Mutating a nanobody against a phosphohexomutase domain

The target is an alpha-D-phosphohexomutase C-terminal domain-containing protein from Prevotellaceae.

Target sequence: MALFLTGLAKKKCKVSELRATFPNYTIAKNRIDLTPDTDIDAILHNIKDIYANDSNATVNDIDGVKIDFPDSWVHLRKSNTEPIIRVYSEAATIEQADALAKKITDIVN

Starting nanobody, numbered sequentially rather than by an antibody scheme: QVQLQESGGGLVQAGGSLRLSCAVSGITFSNADMYWYRQAPGKQRELVAIIFSNGYTMYADSAKGRFTISRDNTKNTVYLQMDNLKPEDTAVYYCNAEIRNRDYWGQGTQVTVSS

Co-folded model of the target and the binder:
């Protein structure tokens, strides 16, 4: 609902133009490769703390770290067997979802 | 050695329901993260739902409130219950298992929703 309202709040354009810009939401799956001795739990805690201070984000750590933004989200989970962080994201397009994942990857690096 | 067999697809009228199943052999199913993807004609394959080995689930926005992913570790089977089906849900649905950073795919099952 919030995504619809955000799209409608930009409604200085015609209805047909607004419908052409409606999001086509897609989940992207990405990963962050790390060294075997990396403290992944510390990384996830740091990311949680960064976004806990962001007024545009809502953070949930029930299963890894999930960060909700007004029109997108990203969810990070540690792998049980590999030195990686799995990154799931959803946004209006797959390209935007991948860009959100890259933003998180850049923070970790 | 690893096999994923989808079933439960078919033709259904709009508003109807289907339950997809994916039987898995050749891996330790309880350790696998299970995914449903779909691919409609002329479109890219898209992720629909995930159920992780710990039971946590994720849904694409298009599936929320209509689809339910579940798993039965005693039968090595993942399910996708699809309710209130729409013609835009017409696609081949694929089961995917991820374990130890490896992906295994089923052959797909056709779902056709008539208006």
């Amino acid at each position: 609902m919030a995504l619809f309202l955000t799209g409608l709040a930009k409604k200085k354009c015609k209805v047909s133009e607004l419908r052409a810009t409606f999001p086509n939401y897609t989940i992207a799956k990405n990963r962050i490769d790390l060294t075997p001795d990396t403290d992944i739990d510390a990384i996830l805690h740091n990311i949680k703390d960064i976004y806990a201070n962001d007024s545009n984000a809502t953070v949930n750590d029930i299963d890894g770290v999930k960060i909700d933004f007004p029109d997108s989200w990203v969810h990070l989970r540690k792998s049980n067997t590999e030195p990686i962080i799995r990154v799931y994201s959803e946004a209006a397009t797959i390209e935007q979802a991948d860009a959100l994942a890259k933003k998180i990857t850049d923070i970790v690096n | 050695q690893v096999q994923l067999q989808e079933s439960g697809g078919g033709l259904v009228q709009a508003g109807g329901s289907l339950r997809l199943s994916c039987a898995v052999s050749g891996i330790t199913f309880s350790n696998a993260d299970m995914y449903w993807y779909r691919q409609a004609p002329g479109k890219q394959r898209e992720l629909v739902a995930i159920i992780f080995s710990n039971g946590y689930t994720m849904y694409a926005d298009s599936a929320k409130g209509r689809f339910t992913i579940s798993r039965d570790n005693t039968k090595n089977t993942v399910y996708l219950q699809m309710d209130n089906l729409k013609p835009e849900d017409t696609a081949v649905y694929y089961c995917n298992a991820e374990i130890r950073n490896r992906d295994y795919w089923g052959q797909g099952t056709q779902v056709t929703v008539s208006s």

All structures and binding effects described here are computed predictions, not measurements.

Round 1. How does tryptophan in place of the binder's Asn101, which hydrogen-bonds to target Arg31 and Arg86 and rests against Glu82, compare with the starting design? It falls short in predicted affinity, so the start remains the incumbent. No reliable pose emerges, perhaps because the indole is too bulky here.

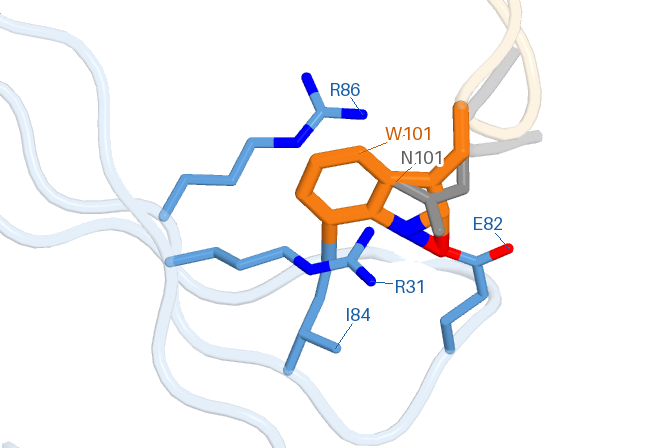
Tryptophan (orange) in place of Asn101 (gray), with target Arg31, Glu82, Ile84 and Arg86 in blue. Dashes in these pictures mark polar contacts in a single prediction; the text counts only contacts that most of the models share.

Round 2. Does the binder hold on more tightly with phenylalanine in place of Tyr35, lysine in place of Glu98 and glycine in place of Asn101? Tyr35 hydrogen-bonds to target Lys29 and Tyr88, Glu98 forms salt bridges with target Lys29 and Arg86, and Asn101 bonds to target Arg31 and Arg86. Its modelled grip loosens greatly. The variant cannot be placed with confidence; charge repulsion at position 98 is plausible, but no mutation is isolated.

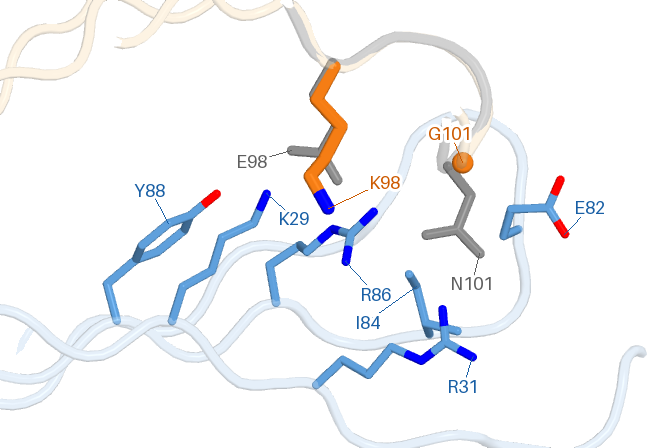
Glycine at 101 and lysine at 98, overlaid on the earlier pose, with target Lys29, Arg31 and Arg86.

Round 3. Is binding kept, gained or lost with glutamine in place of Glu98, the partner of target Lys29 and Arg86, and tyrosine in place of Arg100, which grazes target Thr81 and Glu82? A large loss is expected. No dependable pose results. Removing the negative charge may be responsible, though the tyrosine could contribute.

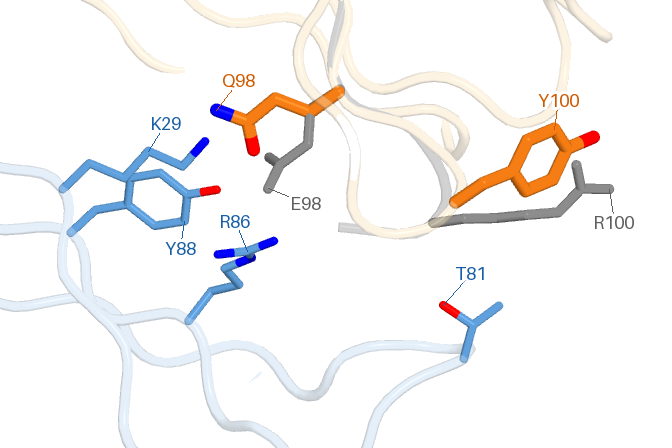
Glutamine at 98 and tyrosine at 100, overlaid on the earlier pose, with target Lys29, Thr81 and Arg86.

Round 4. How does affinity change with tyrosine in place of Asp103, which forms a salt bridge with target Lys29? Predicted affinity falls sharply. The binding geometry becomes uncertain, suggesting that a large neutral ring cannot stand in for this small acid.

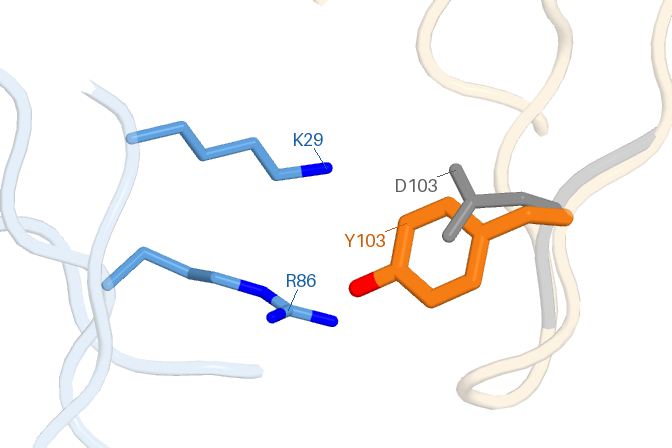
Tyrosine in place of Asp103, overlaid on the earlier pose, with target Lys29 and Arg86.

Round 5. Does lysine in place of Asn54, a hydrogen-bond partner of target Asp63, help or hurt? It hurts predicted binding badly and leaves no trustworthy pose. Although Asp63 could attract a lysine, the target's nearby Arg77 may repel it.

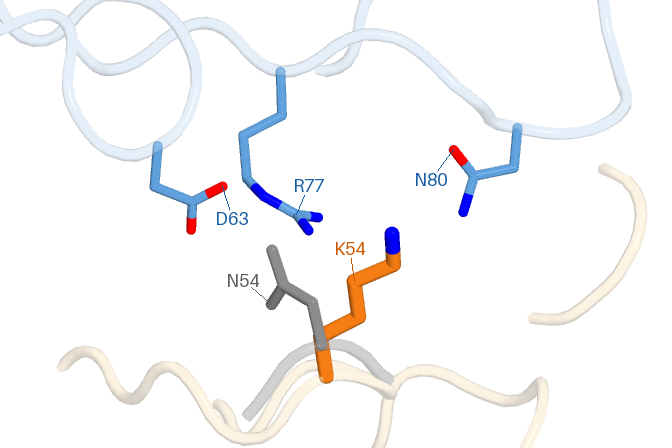
Lysine in place of Asn54, with target Asp63, Arg77 and Asn80.

Round 6. How does a variant with leucine in place of Met58 and lysine in place of Arg100 compare with the incumbent? Met58 lies against target Trp73, His75 and Tyr88, while Arg100 brushes target Thr81 and Glu82. The variant is predicted to outperform it, and both mutations are carried forward. Leu58 keeps the aromatic contacts and adds target Lys66, while Lys100 stays peripheral. Binder Asp33 gains a salt bridge to target Arg77, and binder Phe52 and Tyr56 reach target His75 and Ile62, respectively. Leucine may seat this face better, though neither mutation is tested alone.

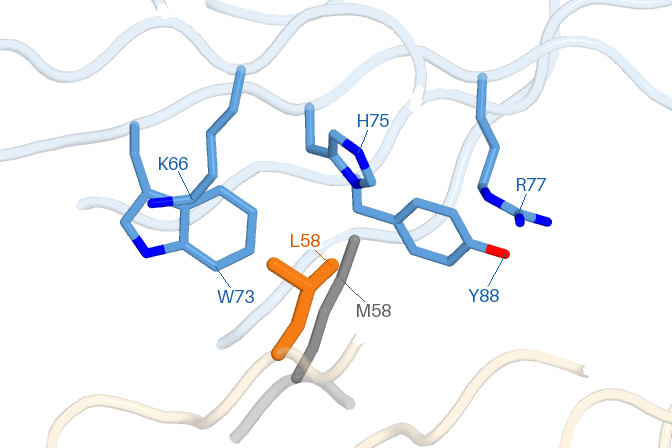
Leucine in place of Met58, with target Lys66, Trp73, His75 and Tyr88.

Round 7. Does the grip tighten with leucine in place of Asn101, which hydrogen-bonds to target Arg31 and Arg86 and touches Glu82? Seemingly yes, by prediction, and this becomes the incumbent. Leu101 loses the hydrogen bonds but still leans on Glu82. A medium-sized nonpolar group may suit the carbon-rich stems of these charged side chains.

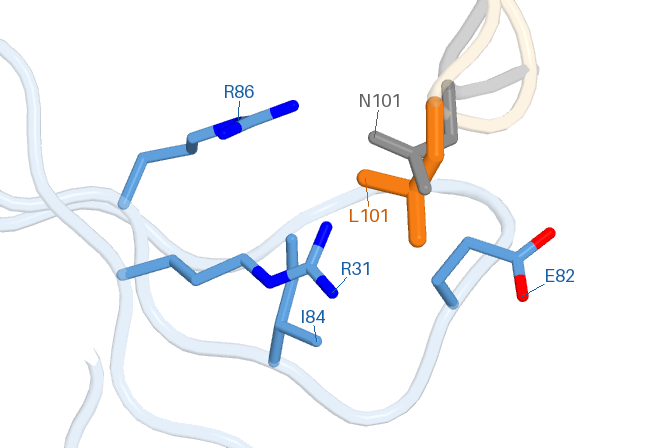
Leucine in place of Asn101, with target Arg31, Glu82, Ile84 and Arg86.

Round 8. Should the binder keep, gain or lose binding with glutamate in place of Asp103, which now only skims target Lys29? It is expected to lose a great deal. Glu103 forms a salt bridge with Lys29, so the contacts do not explain the loss.

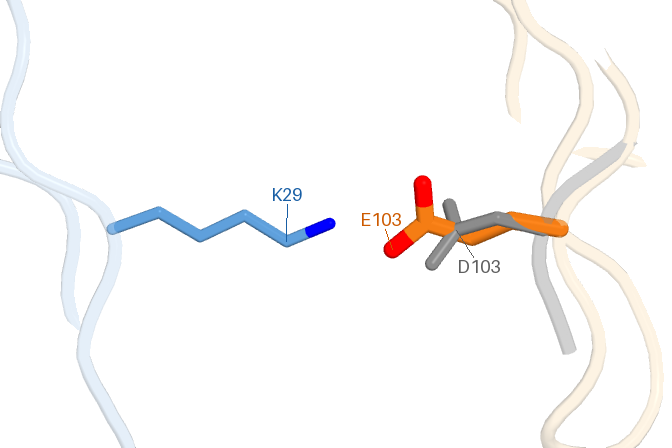
Glutamate in place of Asp103, with target Lys29.

Round 9. What happens to affinity with aspartate in place of Asn54, which bonds to target Asp63, and phenylalanine in place of Tyr56, which covers target Ile62, Asp63 and His75? Predicted affinity falls. In a shifted pose, Asp54 takes over the salt bridge to target Arg77 from binder Asp33, and Phe56 meets target Asp63, His75 and Arg77. The cost may lie elsewhere: Leu58 leaves target Lys66 and Trp73, while binder Asp61 and Lys64 approach like charges on target Glu90 and Lys66.

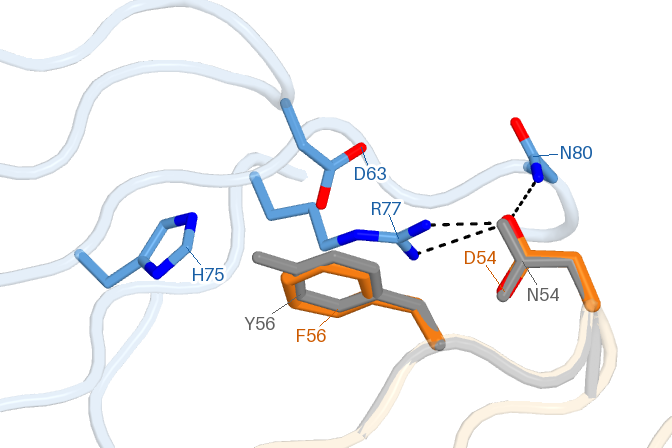
Aspartate at 54 and phenylalanine at 56, with the old binder overlaid on the new pose beside target Asp63, His75 and Arg77.

Round 10. Does aspartate in place of Asn54, the partner of target Asp63, help or hurt on its own? It hurts computed binding. Asp54 again pairs with target Arg77, and binder Asp33 switches to target Arg86. These bridges may not repay the lost packing against target Lys66 and Tyr25, or the approach of binder Asp61 to target Glu90.

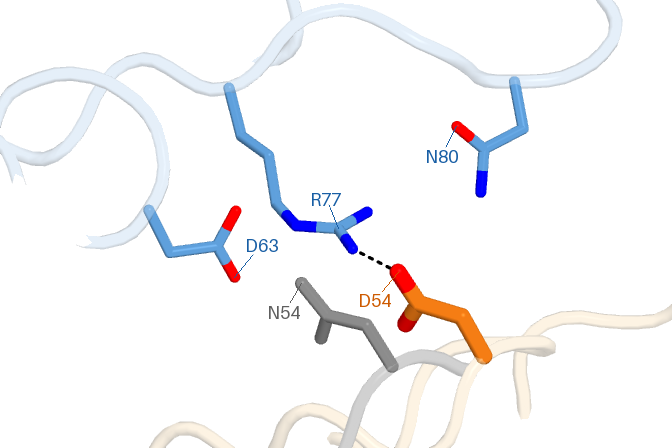
Aspartate in place of Asn54, with target Asp63, Arg77 and Asn80.

Round 11. How does glycine in place of Tyr56, whose ring meets target Ile62, Asp63 and His75, measure up to the incumbent? It falls short in predicted affinity. Gly56 hardly reaches Asp63, and binder Asp33 loses its bridge to target Arg77. The ring probably supplies packing that steadies this loop.

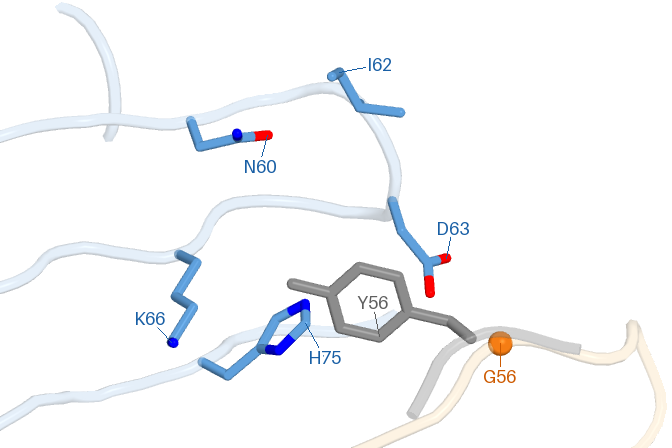
Glycine in place of Tyr56, with target Ile62, Asp63 and His75.

Round 12. Is the hold tighter with tyrosine in place of Leu58, which nestles against target Lys66, Trp73, His75 and Tyr88? Seemingly not; the modelled grip is far looser. No convincing pose is found, possibly because a rigid ring crowds a space that accepts leucine or methionine.

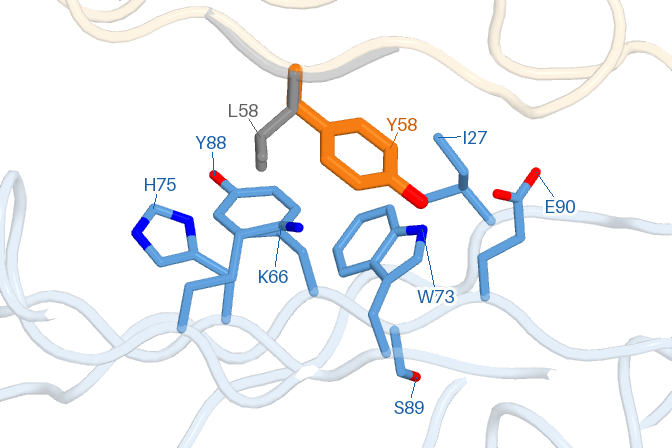
Tyrosine in place of Leu58, overlaid on the earlier pose, with target Lys66, Trp73, His75 and Tyr88.

Round 13. Is binding kept, gained or lost with asparagine in place of Phe52, aspartate in place of Asn54 and phenylalanine in place of Tyr56? Phe52 contacts target His75, Arg77 and Tyr88, Asn54 bonds to target Asp63, and Tyr56 covers target Ile62, Asp63 and His75. A gain is expected, and all three are carried forward. The pose shifts: Asn52 hydrogen-bonds to target Arg77 and Tyr88, Asp54 pairs with Arg77, and Phe56 takes up Phe52's former partners. Binder Asn96 replaces Tyr35 in hydrogen-bonding to target Lys29. Only Asn52 distinguishes this variant from round 9, so it makes the difference in this combination, perhaps by leaving room for Phe56.

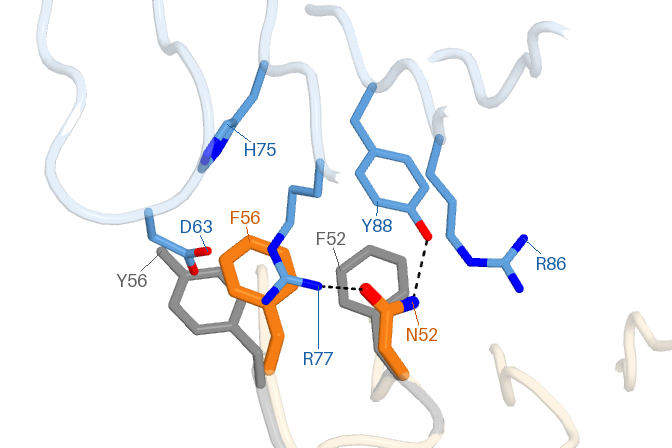
Asparagine at 52 and phenylalanine at 56, with the old binder overlaid on the new pose beside target His75, Arg77 and Tyr88.

Round 14. How does affinity respond to leucine in place of Asn52, which bonds to target Arg77 and Tyr88, and lysine in place of Leu101, which now touches the target's Arg31 and Asp33? Predicted affinity drops steeply. Lys101 gains a salt bridge to target Asp33, but Leu52 merely rests on target Tyr88, which binder Phe56 no longer packs against. Losing the hydrogen bonds may be decisive, though the mutations' effects cannot be separated.

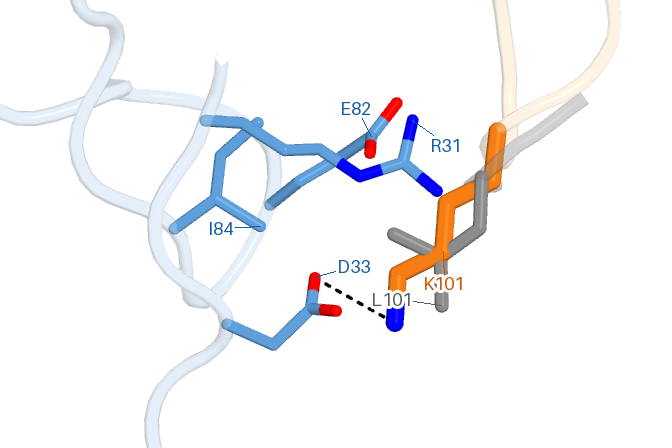
Lysine in place of Leu101, with target Arg31, Asp33, Glu82 and Ile84.

Round 15. Does tyrosine in place of Ile99, which scarcely meets target Glu82, help or hurt? It helps predicted binding and is carried forward. Tyr99 makes no lasting target contact, but Leu101 gains packing against target Glu82 and Ile84, while Lys100 loses a backbone hydrogen bond to Glu82. The benefit may be indirect, through the shape of the CDR3 loop.

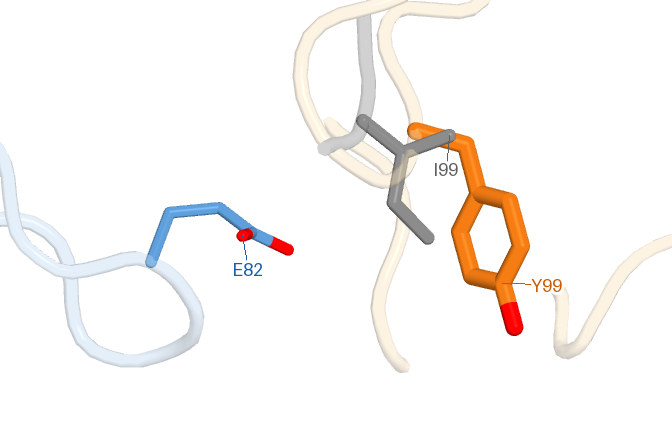
Tyrosine in place of Ile99, with target Glu82.

Round 16. How does glutamine in place of Asp54, the salt-bridge partner of target Arg77, compare with the incumbent? It is predicted to fall far short. The pose shifts, Gln54 lies against target Asn80, and binder Asn52 and Phe56 lose their hold on target Tyr88. In this arrangement, the salt bridge seems to anchor the loop.

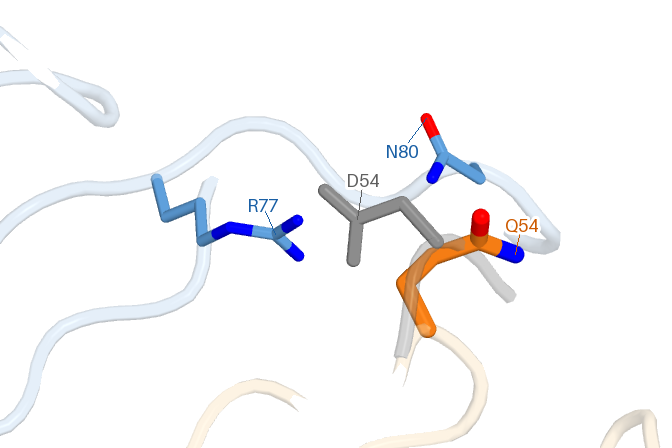
Glutamine in place of Asp54, with target Arg77 and Asn80.

Round 17. Does the binder grip more tightly with glycine in place of Phe56, methionine in place of Leu58 and asparagine in place of Leu101? Phe56 contacts target His75, Arg77 and Tyr88; Leu58, target Ile27, Trp73 and Tyr88; and Leu101, target Arg31, Glu82 and Ile84. Its computed grip weakens greatly. In a shifted pose, Gly56 only grazes target Asp63, Met58 meets target Trp73, His75 and Tyr88, and Asn101 hydrogen-bonds to target Arg31 and Glu82. Losing the ring probably matters, as in round 11, but all three mutations may contribute.

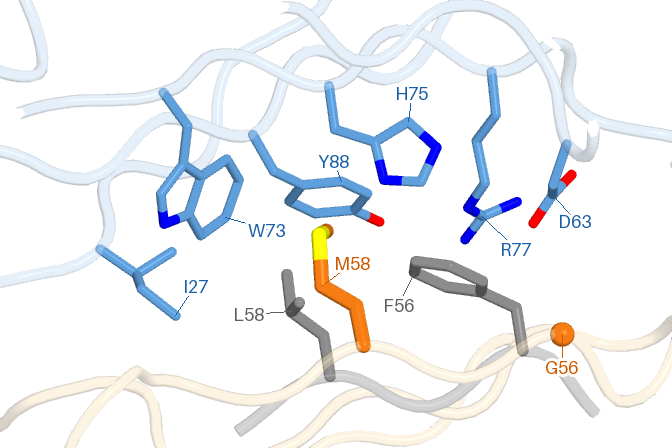
Glycine at 56 and methionine at 58, with target Trp73, His75, Arg77 and Tyr88.

The best design is the incumbent from round 15, predicted to bind far better than the start. Its mutations give it Asn52, Asp54, Phe56, Leu58, Tyr99, Lys100 and Leu101.

Final sequence: QVQLQESGGGLVQAGGSLRLSCAVSGITFSNADMYWYRQAPGKQRELVAIINSDGFTLYADSAKGRFTISRDNTKNTVYLQMDNLKPEDTAVYYCNAEYKLRDYWGQGTQVTVSS

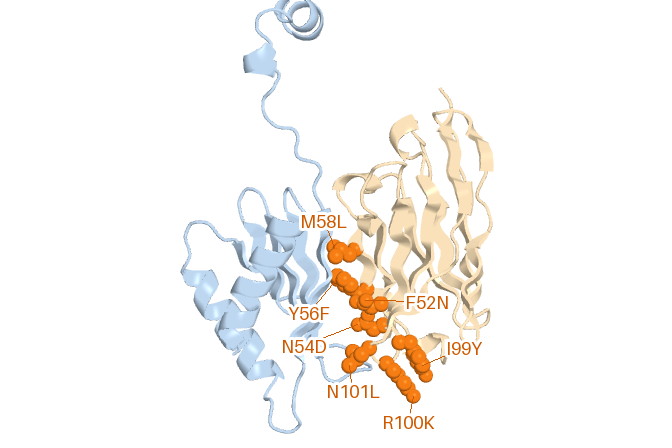
The final complex, with the target pale blue, the binder pale orange and the side chains that differ from the start as orange spheres.

The predictions favor a binder that offers acids to the target's basic residues and nonpolar side chains to its aromatic patch. In CDR2, that means asparagine at 52, aspartate at 54 and phenylalanine at 56 together around target Arg77 and Tyr88, with leucine at 58 against target Ile27 and Trp73. In CDR3, they favor Glu98 and Asp103 facing target Lys29, with Glu98 also reaching target Arg86, and leucine at 101, apparently supported by tyrosine at 99. Binder Tyr35 and Ile50 add packing on target Tyr88.

The predictions argue against large aromatics at binder positions 58, 101 and 103, glycine at 56, lysine or glutamine at 54, and even the longer acid at 103. Replacing Glu98 also looks risky, although it is only tried alongside other mutations. Aspartate at 54 is disfavored while Phe52 remains, so a new salt bridge is best judged together with its neighbours.